Side-chain swaps in a minibinder against a Ciona coiled-coil-helix protein

The target is coiled-coil-helix-coiled-coil-helix domain-containing protein 7 from Ciona intestinalis, or possibly one domain of it.

Target sequence: MAGKKTTNYFNRDVNPCVEEQKESIACLEGNNYKKDKCNIPFANYQECVGFWKNVSRKRNQQGIQPAIPTLSEQEQIKRFLGDKLPYIALSDS

Starting binder: MSEEDFEEVLEFVEQQLENIDEWNVGFVAELLEHLIKRARKNGDPSIVPKLESFAQQLERIIQKD

Every structure and binding effect here comes from a computer prediction, and none is measured.

1. With F6S, G26R, F27Y and L35V, predicted binding is about unchanged. On the binder's second helix, R26 reaches the target's Y9, N15 and Q21, Y27 keeps phenylalanine's contacts and adds a hydrogen bond to target S24, and V35 still meets target Y33. On the first helix, S6 gives up Y33 and E8 loses target D36. Gains and losses may cancel. The starting design remains the running best.

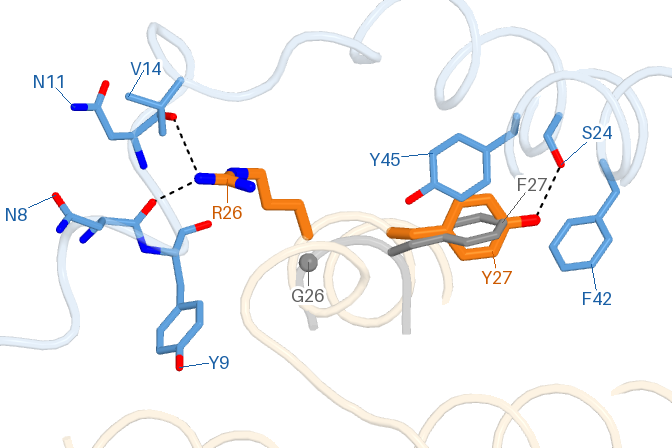
F27Y and G26R near target Y9, S24, F42 and Y45, with old side chains gray, new ones orange and target residues blue. Throughout, dashed lines are the polar contacts of just the one model drawn; some don't hold up in repeat predictions, and the text doesn't count them.

2. L35I alone is predicted to bind about as tightly as the running best. Isoleucine rests against the target's Y33 as leucine does, so this spot seems to accept either hydrophobic shape. The swap is not kept.

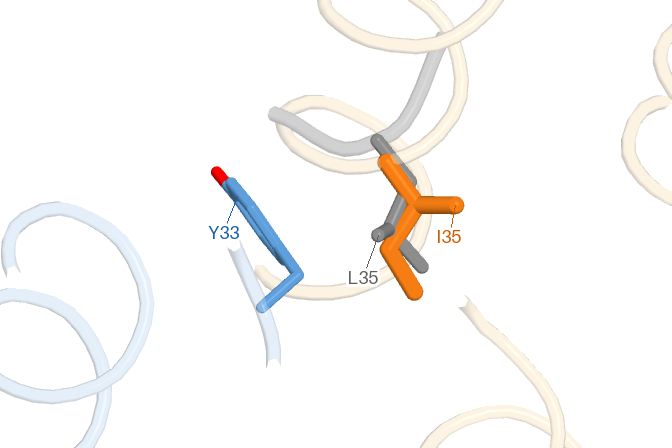
L35I beside target Y33.

3. Combining E8A, W23S, E30R and H34N gives a variant predicted to bind much more weakly, with no reliable placement on the target. In the running best, W23 lies among the target's P16, V49, W52, K53, S56 and I68, while E8, E30 and H34 hydrogen-bond to target D36, Q21 and E29, respectively. Losing the large ring is a plausible cause, though no swap is isolated.

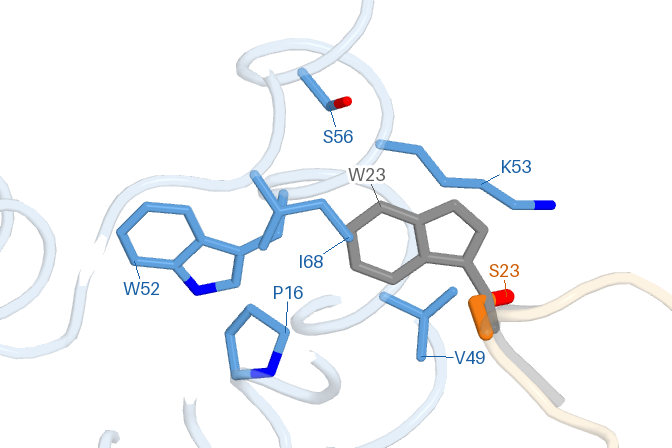
W23S, laid onto the earlier design's pose, among target P16, V49, W52, K53 and I68.

4. F6N is predicted to bind more weakly. The small, polar asparagine does not maintain phenylalanine's contact with the target's Y33, and nearby binder residues E8 and V9 lose target D36 and L28. The ring probably helps seat the first helix. Variant 1 loses it without a net cost, perhaps because its other swaps compensate.

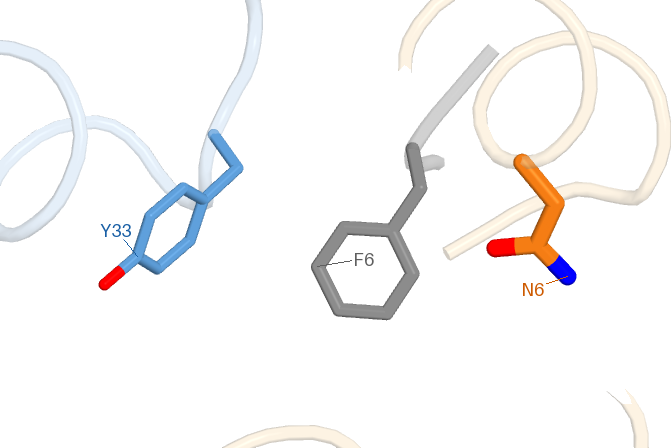
F6N beside target Y33.

5. For W23V, the prediction is weaker binding. Valine retains the target's V49 and K53 but no longer reaches P16, W52, S56 or I68, and the backbone hydrogen bond to target Y45 disappears. Hydrophobic character alone seems insufficient here, since tryptophan's broad ring spans far more of the pocket.

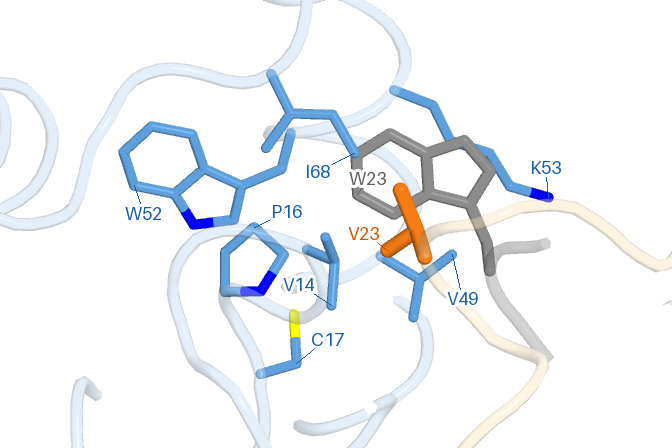
W23V among target P16, V49, W52, K53 and I68.

6. V9D with F12I is predicted to bind far more weakly and yields no trustworthy complex. In the running best, these first-helix residues cover nonpolar surface, V9 at the target's L28, Y33 and K35, and F12 at K35 and F42. Burying a charge, losing an aromatic ring or both could be responsible.

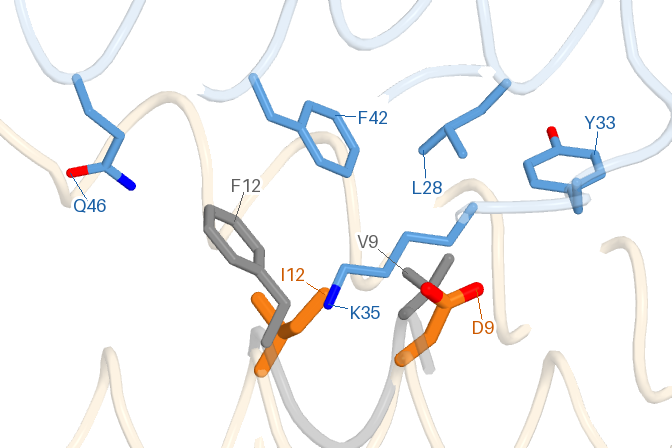
F12I and V9D near target L28, Y33, K35 and F42.

7. The variant carrying M1F, D5N, E8L and F27V is predicted to bind much more weakly, and its position is uncertain. Before the swaps, M1 and, marginally, D5 meet the target's N32, and E8 bonds to the backbone of target D36. F27 sits among target Q21, S24, I25, F42 and Y45. Valine probably underfills that pocket, but the other swaps may contribute.

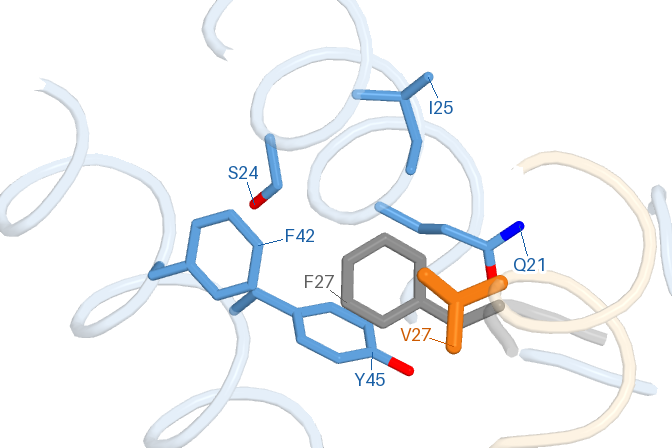
F27V among target Q21, S24, I25, F42 and Y45.

8. On its own, F27R is predicted to bind more weakly. Arginine still lies along the target's F42 and Y45 and gains hydrogen bonds with Q21 and S24, but it loses I25. The new bonds apparently cannot make up for replacing a flat ring with a flexible, charged chain in a largely hydrophobic pocket.

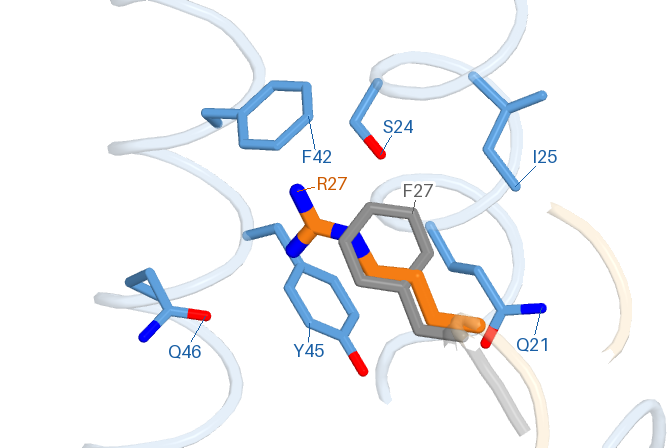
F27R among target Q21, S24, I25, F42 and Y45.

9. Weaker binding is predicted for F6P, E8A, A29F and E30M together. F29 gains the target's Y9, and M30 keeps target F10 and I25 but cannot reproduce glutamate's hydrogen bond to Q21. P6 leaves target Y33, A8 loses D36, and the binder's R38 no longer bonds to target N32. The losses seem to outweigh the added aromatic contact, and proline may also disturb the first helix.

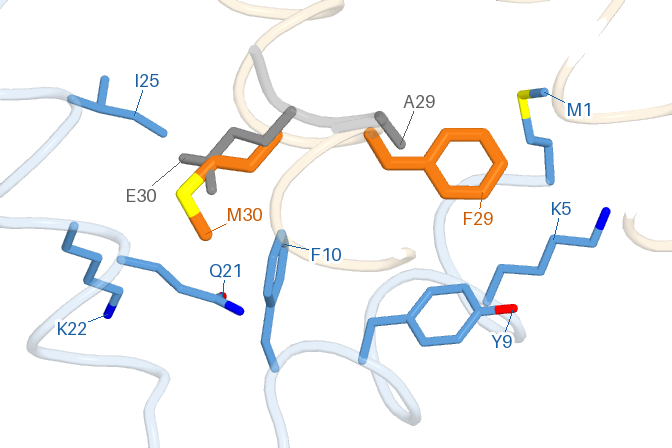
E30M and A29F near target Y9, F10, Q21 and I25.

10. G26S with R38F is predicted to bind more tightly. Both sit on the second helix. Where glycine only grazes the target's Y9 and Q21, serine hydrogen-bonds to Q21. F38 gives up arginine's bond to target N32 but sets an aromatic ring against target Y33. Either change could account for the gain, and both carry forward in the new running best.

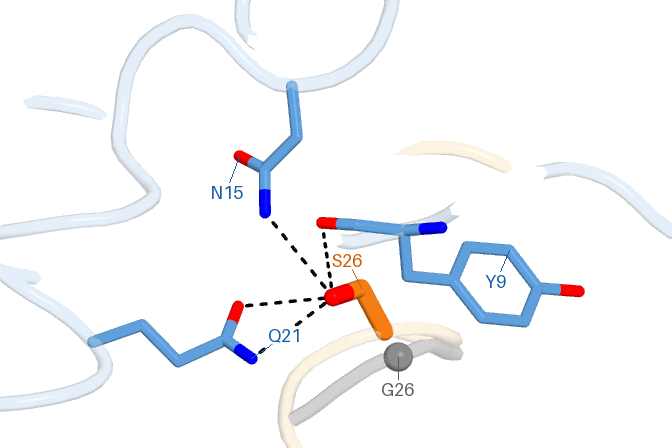
G26S near target Y9, N15 and Q21.

11. With F27I, E30K, L31H and I62L, the binder is predicted to bind far more weakly and cannot be placed reliably. The swaps remove the ring at 27, reverse the charge of a residue that bonds to the target's Q21, and put a polar group near target I25, L28 and Y33. I62, on the third helix, only skims target Y9 beforehand. The second-helix changes are the likelier causes.

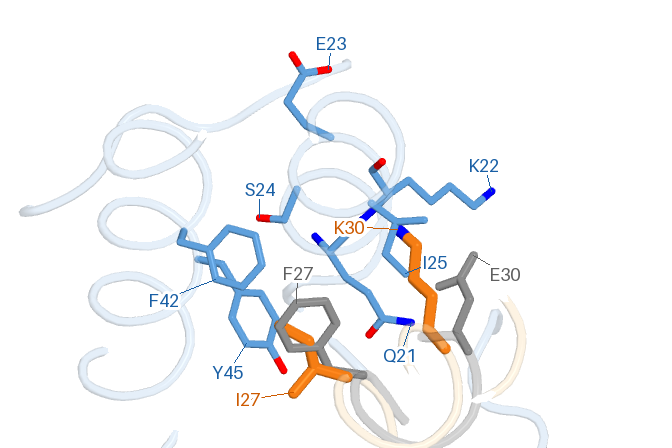
F27I and E30K, laid onto the earlier design's pose, near target Q21, I25, F42 and Y45.

12. R40K leaves predicted binding essentially level. Neither side chain makes lasting contact with the target from this second-helix position, and the positive charge is preserved. The running best keeps R40.

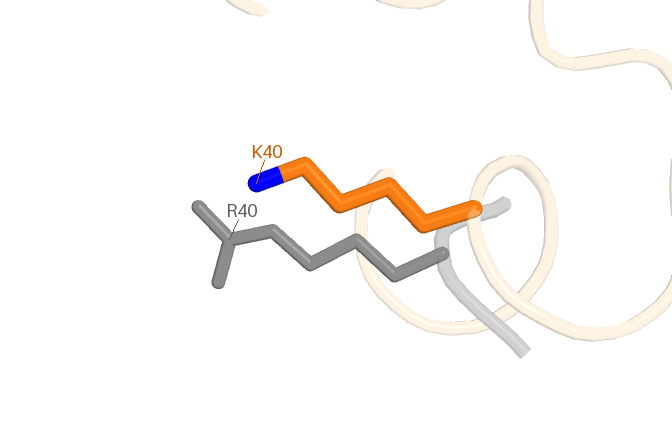
R40K, with no target residue close enough to draw.

13. E8Y plus E30G is predicted to bind much more weakly. Y8 removes a like-charge pairing with the target's D36 but only brushes K35 and D36. G30 loses the hydrogen bond to target Q21 and most of the contact with I25, and glycine may loosen the helix. Position 30 is the more plausible cause, though the pair is not separated.

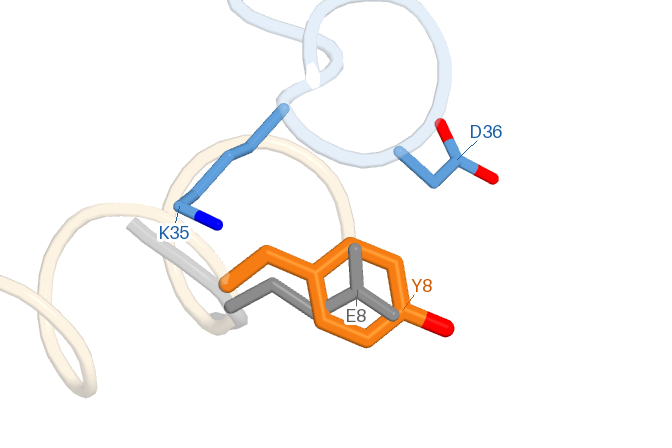
E8Y near target K35 and D36.

14. Tighter binding is predicted for Q16K, N24E, H34R and I36L. R34 keeps the target's I25, turns histidine's hydrogen bond with E29 into a salt bridge, and adds a backbone hydrogen bond with Y33. E24 settles against target Y45, and the binder's L31 closes on target Y33. K16 stays marginal at target Q46, and L36 stays off the interface. The salt bridge is a reasonable but unproven explanation. All four swaps join the running best.

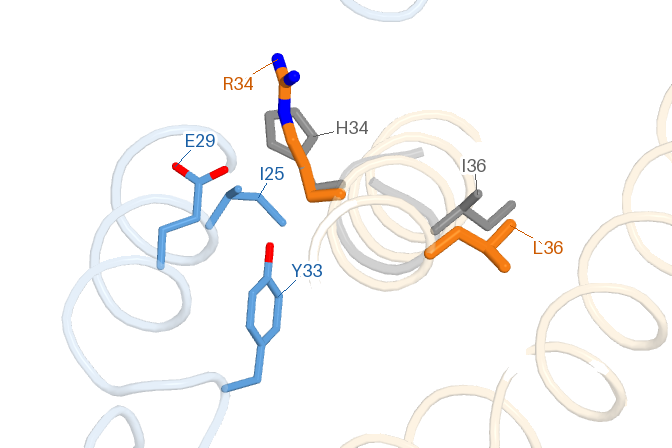
H34R and I36L, with target I25, E29 and Y33.

15. D44V is predicted to bind more tightly. This binder loop position has no stable contact with the target before or after, so the contacts do not explain the gain. The variant becomes the running best.

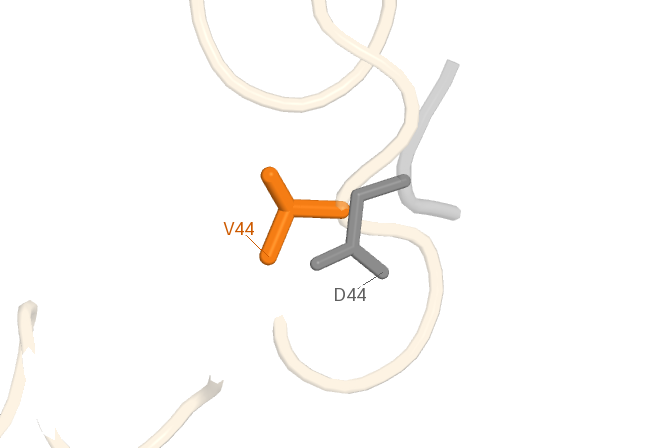
D44V, with no target residue close enough to draw.

16. V9Y, F27V, E30D and F38K together are predicted to bind far more weakly, and the binder is modelled in a different pose. V27 leaves the pocket at the target's F42 and Y45 for target I77, F80 and L81. D30 trades target F10, Q21 and I25 for F51, N54 and V55. The binder's Y9 meets target K84, while K38 loses target N32 and Y33. Changing several interface residues at once probably undoes the original fit.

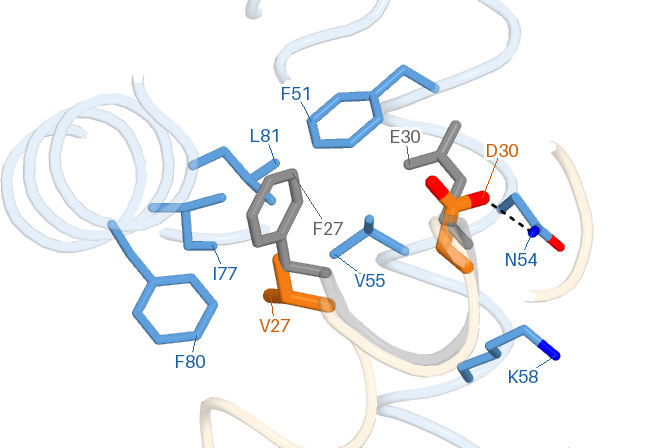
F27V and E30D, with the old binder laid onto the new pose, near target F51, N54, V55, I77, F80 and L81.

The best design overall is variant 15, carrying Q16K, N24E, G26S, H34R, I36L, R38F and D44V. It is predicted to bind much more tightly than the starting design, with a confidently modelled interface.

Final binder: MSEEDFEEVLEFVEQKLENIDEWEVSFVAELLERLLKFARKNGVPSIVPKLESFAQQLERIIQKD

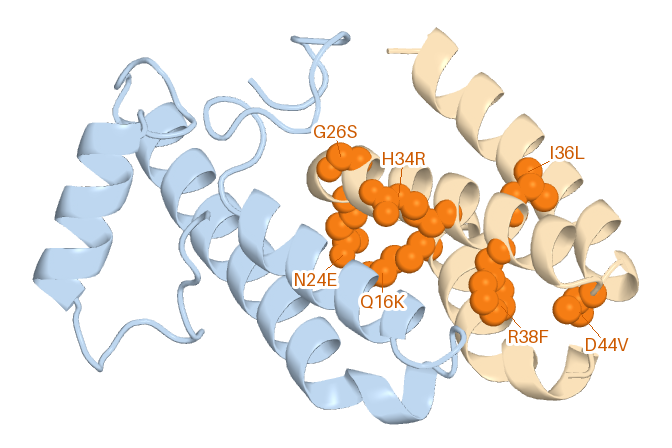
The whole final complex, with the target pale blue, the binder pale orange and side chains that differ from the start as orange spheres.

The predictions favor large aromatic anchors on the binder's second helix: tryptophan at 23, in the pocket around the target's P16, V49 and W52, and phenylalanine at 27, against target I25, F42 and Y45. Tyrosine at 27 appears tolerated, though only in combination. The target's Y33 favors hydrophobic neighbors, supplied by binder F6, L31, L35 and F38, with isoleucine equally acceptable at 35. Binder F12 covers target K35 and F42.

Around these anchors, the predictions favor matched polar partners: binder S26 and E30 for the target's Q21, binder R34 for target E29, and binder D21 for target K53. Support for S26, R34 and F38 comes only from combined swaps, and the predicted benefit of V44 is unexplained.

They argue against shrinking W23, placing a charge at 27, or putting asparagine in place of F6. Small branched residues at 27, aspartate at 9 and every replacement tried for E30 are also best avoided, although each appears only alongside other swaps in variants predicted to bind more weakly.